# Substitutions in an antibody Fv against a DUF951 protein

Target, a DUF951 domain-containing protein from Tissierellia: MKILKYFEGEIVTLKKPHACGENRWKILKKGVDVKLQCEECGKIVSLERIEFERRIRRILLDTGKWIAIVNRE

Starting Fv: VH: EVQLLESGGGLVQPGGSLRLSCAASGFPFEFSTMNWVRQAPGKGLEWVSSISGRGSLTYYADSLKGRFTISRDNSKNTLYLQMNSLRAEDTAVYYCARERELSLYIWGQGTLVTVSS VL: QSVLTQPPSASGTPGQRVTISCTGTSSNKFRTSTFSWYQQLPGTAPKLLIYGNNIRASGVPNRFSGSKSGTSASLAISGLRSEDFADYYCGTFDVSTLSTVFGGGTRLEIK

In silico complex, binder last:
């Protein structure tokens, strides 16, 4: 229903942190699949866009503030 | 406002070392991927290195052959480039740049490094 | 050698429209890449004009536009002005190497 707004290079959190403990993920590519990189250990994962959108929780604004992705204008 | 101010450039002999600094203000430095880019006189832009916001992920151009080290001190909002074993071909203006949306959104004014006998 | 090829120069007259191309040498890797464009006025630092293939950076006039077709990106400048005399660089983030790549640059002259 709601179109989520996010762009390549932005940092997001997911429902579960990476096994290394980090939950900051940099969006490297936005296509049919979304490629994400863990900001601590560098692990890259690919998720289908639908699955990524089910798991994303917060996004970092340019101001340094984290907001829920559904509130991103 | 967003500012990046490079310093530490100068004249150095081949084989020498130099440490560049980039003071940052006006944005969340600790979450921002930072980059160094250089430009030799009369030449194009050459990407040098990048570092993640936490400082745990670093990347370098192959041409550097392990001679340069990027680092950051988030408590001082400062980016560094340690340059060792300098060569004449390292002569360039060195820019720090803030990455946003996988592009280099804000650039400093640059600091000149001259490697010459 | 840059993997992004730009013409070394371009020219136009005031009021004209000019385009500057940027073509990746490896078609597979650049087919899904997003491109950025930078302007460097004489004696100054580069400035971001376009990111995300076609999004203008804050404060960039709408006479600057970007587009992408396949592995090629283009910067278009309409209504050329004398202050557009600069070097223009394309760039992209290469996901395979996790590094930024620049084209060789295009010197735009206003005649």
């Amino acid at each position: 229903m709601k179109i989520l707004k996010y762009f390549e290079g932005e940092i997001v959190t997911l429902k579960k942190p990476h096994a290394c403990g980090e939950n900051r993920w940099k969006i490297l590519k936005k296509g049919v699949d979304v490629k994400l990189q863990c900001e601590e250990c560098g692990k890259i994962v690919s998720l289908e866009r639908i699955e990524f959108e089910r798991r994303i929780r917060r996004i970092l604004l340019d101001t340094g503030k984290w907001i829920a992705i559904v509130n991103r204008e | 406002e967003v500012q990046l101010l490079e310093s530490g450039g100068g004249l150095v002999q081949p084989g020498g070392s130099l440490r560049l600094s980039c003071a940052a203000s006006g944005f969340p430095f600790e979450f921002s991927t930072m980059n160094w880019v250089r430009q030799a006189p009369g030449k194009g832009l050459e990407w040098v290195s990048s570092i993640s916001g936490r400082g745990s992920l670093t990347y370098y151009a192959d041409s550097l052959k392990g001679r340069f080290t990027i680092s950051r001190d988030n408590s001082k909002n400062t980016l560094y480039l340690q340059m060792n074993s300098l060569r004449a071909e390292d002569t360039a203006v060195y820019y720090c740049a803030r990455e946003r949306e996988l592009s280099l959104y804000i650039w400093g004014q640059g600091t000149l490094v001259t490697v010459s006998s | 050698q840059s993997v992004l090829t730009q013409p070394p120069s371009a020219s136009g007259t005031p009021g004209q429209r000019v385009t500057i191309s940027c073509t990746g040498t490896s078609s597979n890797k650049f087919r899904t890449s997003t491109f950025s464009w930078y302007q460097q006025l004489p004696g100054t630092a580069p400035k971001l004009l376009i990111y995300g293939n076609n999004i203008r950076a804050s404060g960039v006039p709408n006479r600057f536009s970007g587009s992408k077709s396949g592995t090629s990106a283009s910067l278009a400048i309409s209504g050329l002005r004398s202050e557009d005399f600069a070097d223009y660089y394309c760039g992209t983030f290469d996901v395979s190497t996790l590094s930024t790549v620049f084209g060789g640059g295009t010197r735009l002259e206003i005649k």

The site spans target strands carrying K26, L28, K29, Q37 and I44, and acidic loops around E8, E39 and D62. Binder residues are marked VH or VL, unmarked residues belong to the target, and numbering is sequential along each chain. All structures and binding effects here are computed, and confirming them would take experiments.

Each design modifies the parent, the best design so far, and its substitutions are dropped unless stated otherwise.

## Design 1: VH E101R and VL T32S+T34P+I55E

VH E101 sits near the like-charged E10. VL T32 and VL T34 hydrogen-bond to K29 and E8 respectively, while VL I55 has no steady contact.

The result is a predicted gain, and this becomes the parent. VH R101 rests against F7 and E10, both threonine hydrogen bonds disappear, and VL E55 makes no lasting contact. Relief of charge repulsion may outweigh the lost bonds, though no substitution is tested alone.

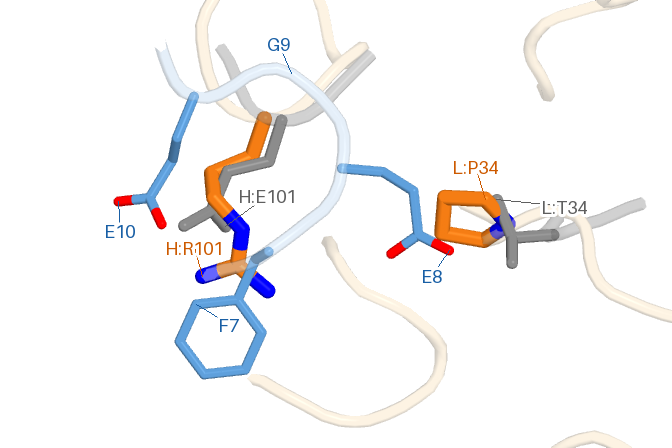
VH E101R and VL T34P beside F7, E8 and E10, with old side chains gray, new ones orange and target residues blue. Throughout, dashed lines are the polar contacts of just the one model drawn; some don't hold up in repeat predictions, and the text doesn't count them.

## Design 2: VH P28G+T33L

In CDR-H1, VH P28 lies against T63 and G64, and VH T33 hydrogen-bonds to K26.

This design scores below the parent. Glycine only grazes T63, leucine meets K26 without a hydrogen bond, and VH R98 loses its salt bridge to D62. A looser loop and lost polar pairing could both contribute.

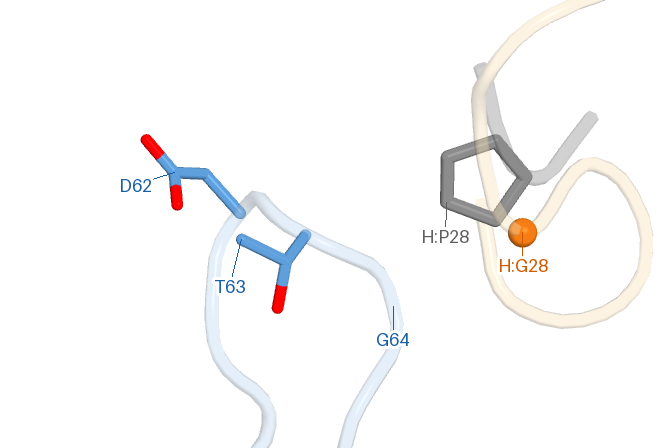
VH P28G beside D62, T63 and G64.

## Design 3: VH T33I+L57F+L102F and VL S32A

VH T33 bonds to K26, VH L57 covers Q37, E39 and G42, and VH L102 contacts E8 and G9. VL S32 skims E8 and K29.

A large predicted loss follows. The Fv cannot be placed reliably on the target, so contacts cannot identify the cause.

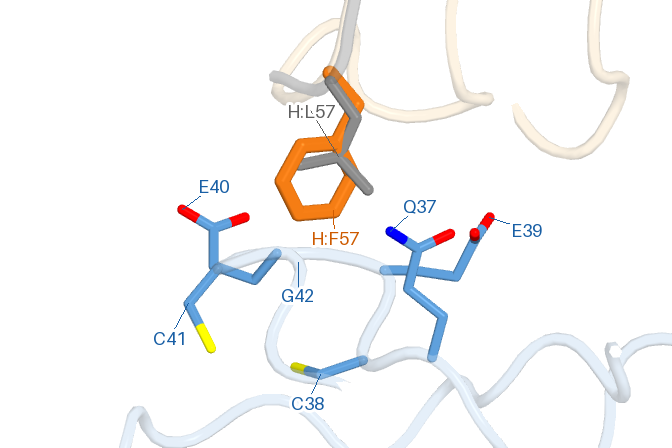
VH L57F with the target stretch from Q37 to G42.

## Design 4: VH G53A and VL V95I

Both original residues make marginal contact: VH G53 with R24 and E39, and VL V95, in CDR-L3, with L28 and K35.

The pair is predicted to stabilize the complex and is carried forward. Alanine remains marginal, whereas isoleucine settles against L28 and K35. Its extra carbon plausibly improves nonpolar packing, although the two substitutions are not separated. Elsewhere, the VH T33 hydrogen bond and VH R98 salt bridge are lost.

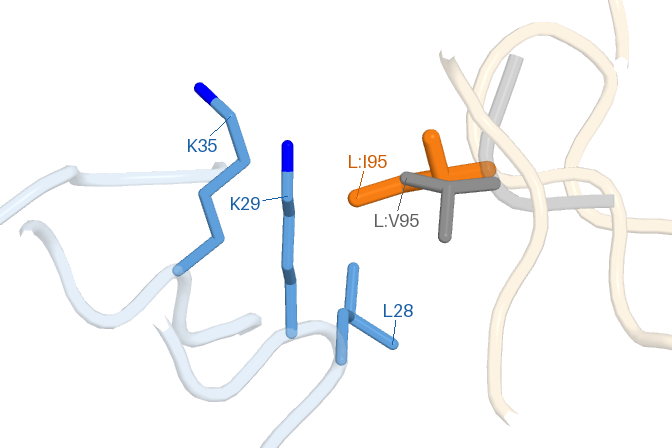
VL V95I beside L28, K29 and K35.

## Design 5: VH E99A and VL I95V+L98M

VH E99 forms a salt bridge with K26, VL I95 contacts L28 and K35, and VL L98 leans on I44.

This Fv is expected to be a weaker binder. Alanine abandons the bridge, valine retains only L28, and methionine shifts to L28 and Q37, while VL F93 leaves L28. The VH T33 hydrogen bond returns but apparently cannot compensate.

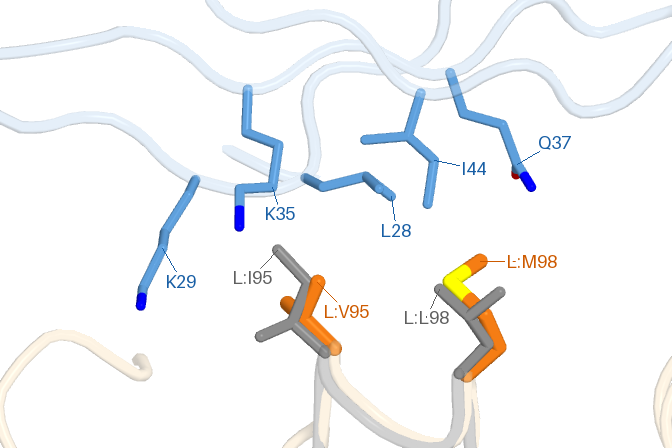
VL I95V+L98M with L28, K35, Q37 and I44.

## Design 6: VH S52R+S56T+L102K and VL P34V

VH S52 brushes E39, and VH S56 hydrogen-bonds to the backbone of E39 and E40. VH L102 lies on E8 and G9, and VL P34 just reaches E8.

The combination is predicted to destabilize the complex, despite new salt bridges from VH R52 to E39 and VH K102 to E8. The arginine also approaches the positive K26, threonine keeps only the E40 backbone bond, VL F93 leaves L28 and VL L98 leaves I44. These costs may exceed what the bridges offer.

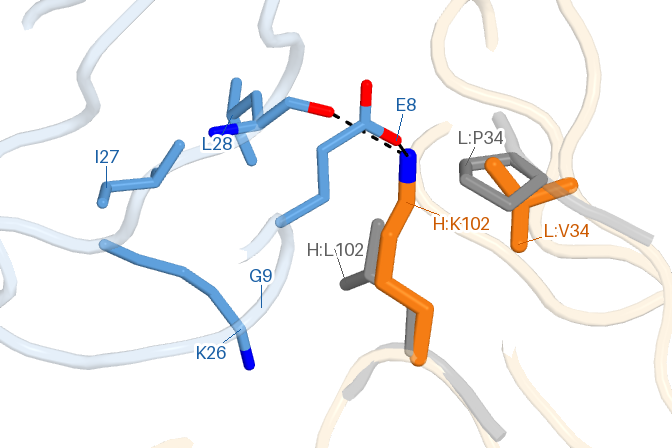
VH L102K and VL P34V near E8, G9 and L28.

## Design 7: VH P28A and VL I95T+L98I

VH P28 contacts T63 and G64, VL I95 contacts L28 and K35, and VL L98 meets I44.

The design scores level with the parent, which stays. Threonine keeps L28, the other two new residues touch only lightly, and VH R54 loses its bridge to E22. The contacts do not explain why this is tolerated.

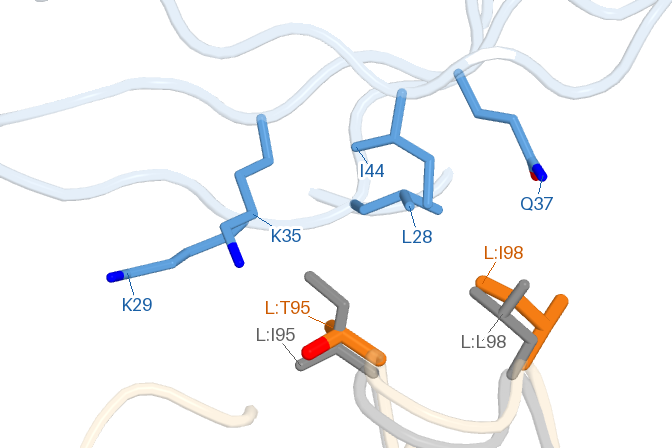
VL I95T+L98I with L28, K35, Q37 and I44.

## Design 8: VH P28N+F31K+R100D and VL E55I

VH P28 and VH F31 together cover L60, T63 and G64. VH R100 forms a salt bridge with D62, and VL E55 grazes F7.

The outcome is a predicted loss. Asparagine and lysine add backbone hydrogen bonds to T63 and G64, and isoleucine packs against F7, but VH D100 now faces D62. Turning attraction into repulsion is a likely cost.

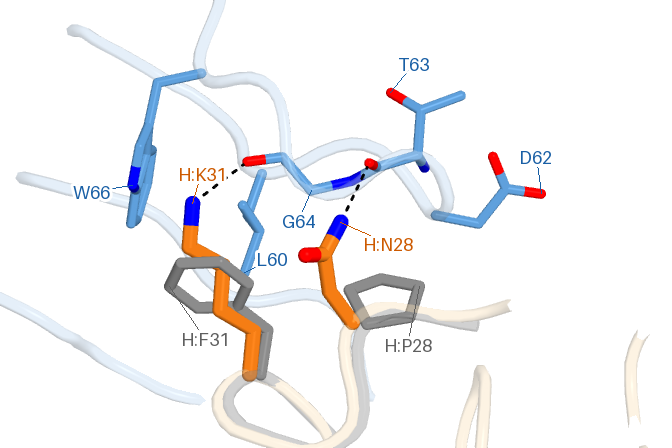
VH P28N+F31K beside L60, T63 and G64.

## Design 9: VH R54S+R98G+E99R and VL I95V

VH R54 pairs with E22, VH E99 pairs with K26, and VH R98 bonds to the D62 backbone. VL I95 rests on L28 and K35.

This design scores far below the parent and yields no trustworthy binding geometry. Removing both salt bridges while placing a positive charge near K26 is a possible explanation.

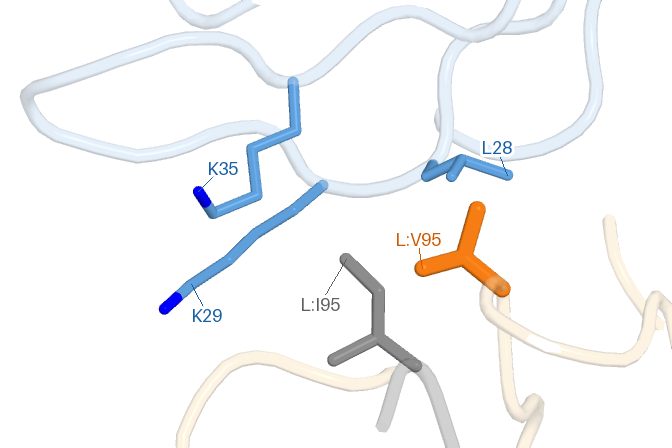
VL I95V, laid onto the parent's pose, beside L28, K29 and K35.

## Design 10: VH L57R+R100Y+L102E

VH L57 lies along E39, C41 and G42, VH R100 pairs with D62, and VH L102 contacts E8 and G9.

A much weaker binder is expected. Its placement is too uncertain to assign contacts, though glutamate near E8 could be repelled.

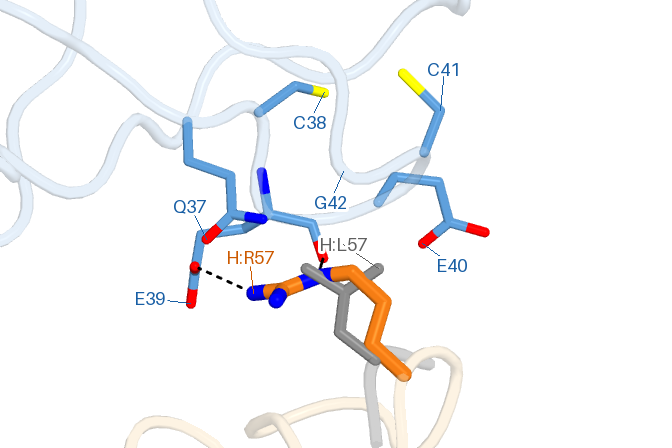
VH L57R with the target stretch from Q37 to G42.

## Design 11: VH S52R+L57N+Y59R+R100P

In CDR-H2, VH S52 skims E39, VH L57 covers E39, C41 and G42, and VH Y59 hydrogen-bonds to Q37. VH R100 bridges to D62.

The predicted loss is large. VH R52 bonds to Q37 but again sits near K26, asparagine trades packing for a G42 backbone bond, VH R59 disengages, and proline hardly reaches D62. Disrupted CDR-H2 contacts probably outweigh new salt bridges to E10 and E40 elsewhere.

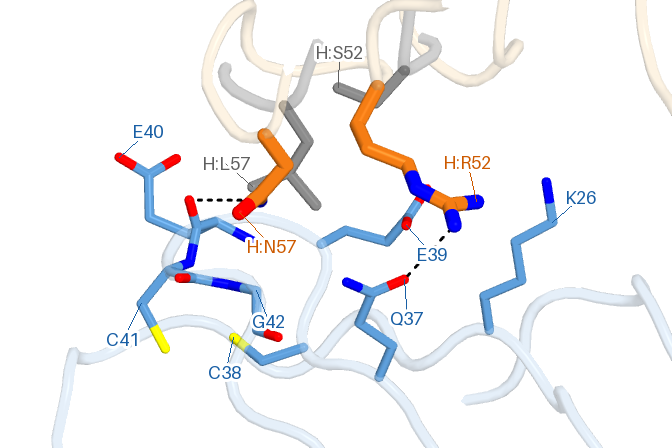
VH S52R+L57N near K26, Q37, E39 and G42.

## Design 12: VH S56K+R100I+L102F

VH S56 bonds to the backbone of E39 and E40. In CDR-H3, VH R100 pairs with D62 and VH L102 contacts E8 and G9.

This design scores above the parent and replaces it. Lysine forms a salt bridge with E40, phenylalanine extends across E8, G9, K26 and L28, and VH T33 regains its bond to K26. The new charge pair and broader packing seem to outweigh the D62 bridge that isoleucine gives up. VH L102F also appears in design 3, so that predicted loss probably depends on the surrounding residues.

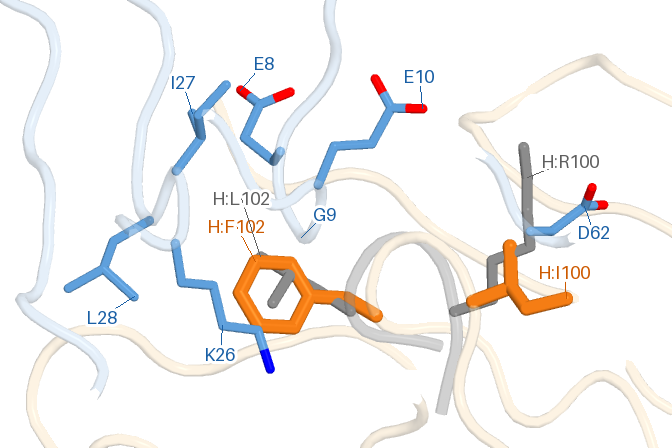
VH R100I+L102F with E8, G9, K26, L28 and D62.

## Design 13: VH T33K+R54W+F102Y and VL S32L

VH T33 bonds to K26, VH R54 pairs with E22 beside R24, and VH F102 spans E8, G9, K26 and L28. VL S32 brushes E8 and K29.

These substitutions are predicted to destabilize the complex. Tryptophan packs broadly but gives up the E22 bridge, tyrosine bonds to the backbone of I27 and L28, and the leucine backbone bonds to K29. However, VH K33 brings a like charge to K26, and VH E99 loses its bridge there, a plausible source of the penalty.

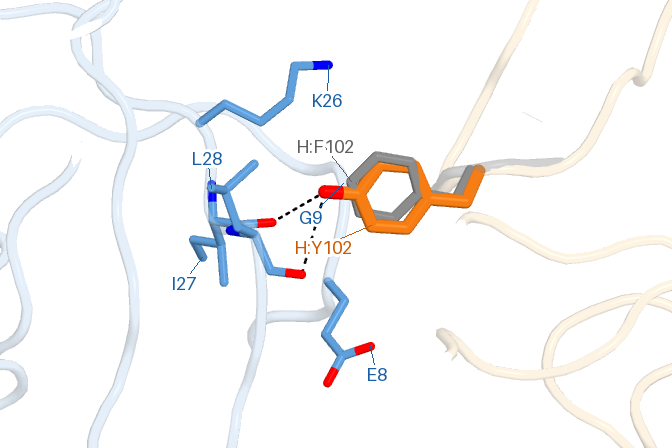
VH F102Y beside E8, G9, K26, I27 and L28.

## Design 14: VH S52G+I100L

VH S52 and VH I100 make only glancing contact, with E39 and D62 respectively.

The pair brings a predicted loss. Glycine loses E39, while leucine packs against D62. These contacts explain little, though glycine might make CDR-H2 more flexible.

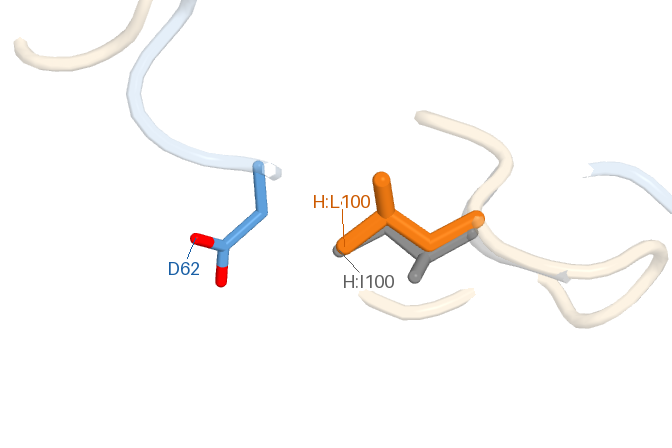
VH I100L beside D62.

## Design 15: VH K56Y+L57F+Y59D and VL L98G

VH K56 pairs with E40, VH L57 covers Q37, E39 and G42, VH Y59 bonds to Q37, and VL L98 meets I44.

This Fv is expected to be a far weaker binder. Tyrosine touches E40 without a salt bridge, phenylalanine keeps only G42, and neither aspartate nor glycine holds a contact. Losing these neighboring interactions together probably undermines this side of the interface.

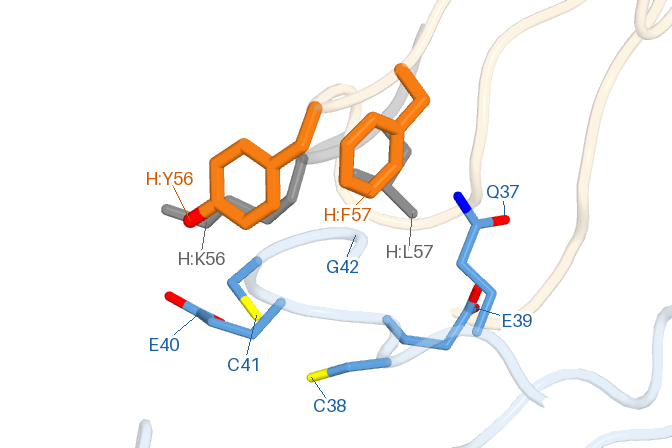
VH K56Y+L57F with the target stretch from Q37 to G42.

## The best design

Design 12 is the best overall, with a large predicted gain over the start and a confidently modelled interface. It carries VH G53A+S56K+R100I+E101R+L102F and VL T32S+T34P+I55E+V95I.

Final Fv: VH: EVQLLESGGGLVQPGGSLRLSCAASGFPFEFSTMNWVRQAPGKGLEWVSSISARGKLTYYADSLKGRFTISRDNSKNTLYLQMNSLRAEDTAVYYCAREIRFSLYIWGQGTLVTVSS VL: QSVLTQPPSASGTPGQRVTISCTGTSSNKFRSSPFSWYQQLPGTAPKLLIYGNNERASGVPNRFSGSKSGTSASLAISGLRSEDFADYYCGTFDISTLSTVFGGGTRLEIK

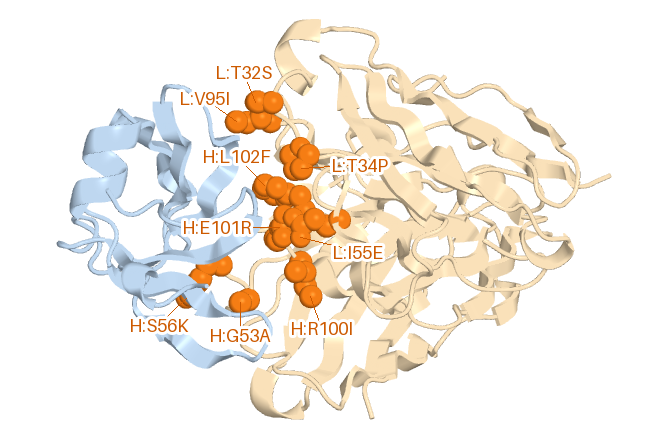
The final complex, with the target pale blue, the binder pale orange and side chains that differ from the start as orange spheres.

## What this target wants

Since substitutions always come in groups, preferences at single positions are inferences. The predictions favor locally matched charges: VH E99 against K26, VH R54 against E22, VH K56 against E40, and VH R101 near E10. They also favor nonpolar packing, with VH F102, VL F93 and VL I95 around L28, VL L98 on I44, and VH F31 on L60. Near Q37, they favor leucine at VH 57 and a hydrogen-bonding tyrosine at VH 59, as every design replacing either scores far below its parent.

The D62 salt bridge appears dispensable, and modest changes at VH 28, VL 95 and VL 98 can be tolerated. The predictions disfavor positive residues near K26 (VH 33, 52 or 99) and acidic ones near D62 or E8 (VH 100 or 102). Extra contacts are not enough when they come with a charge clash or displace existing packing.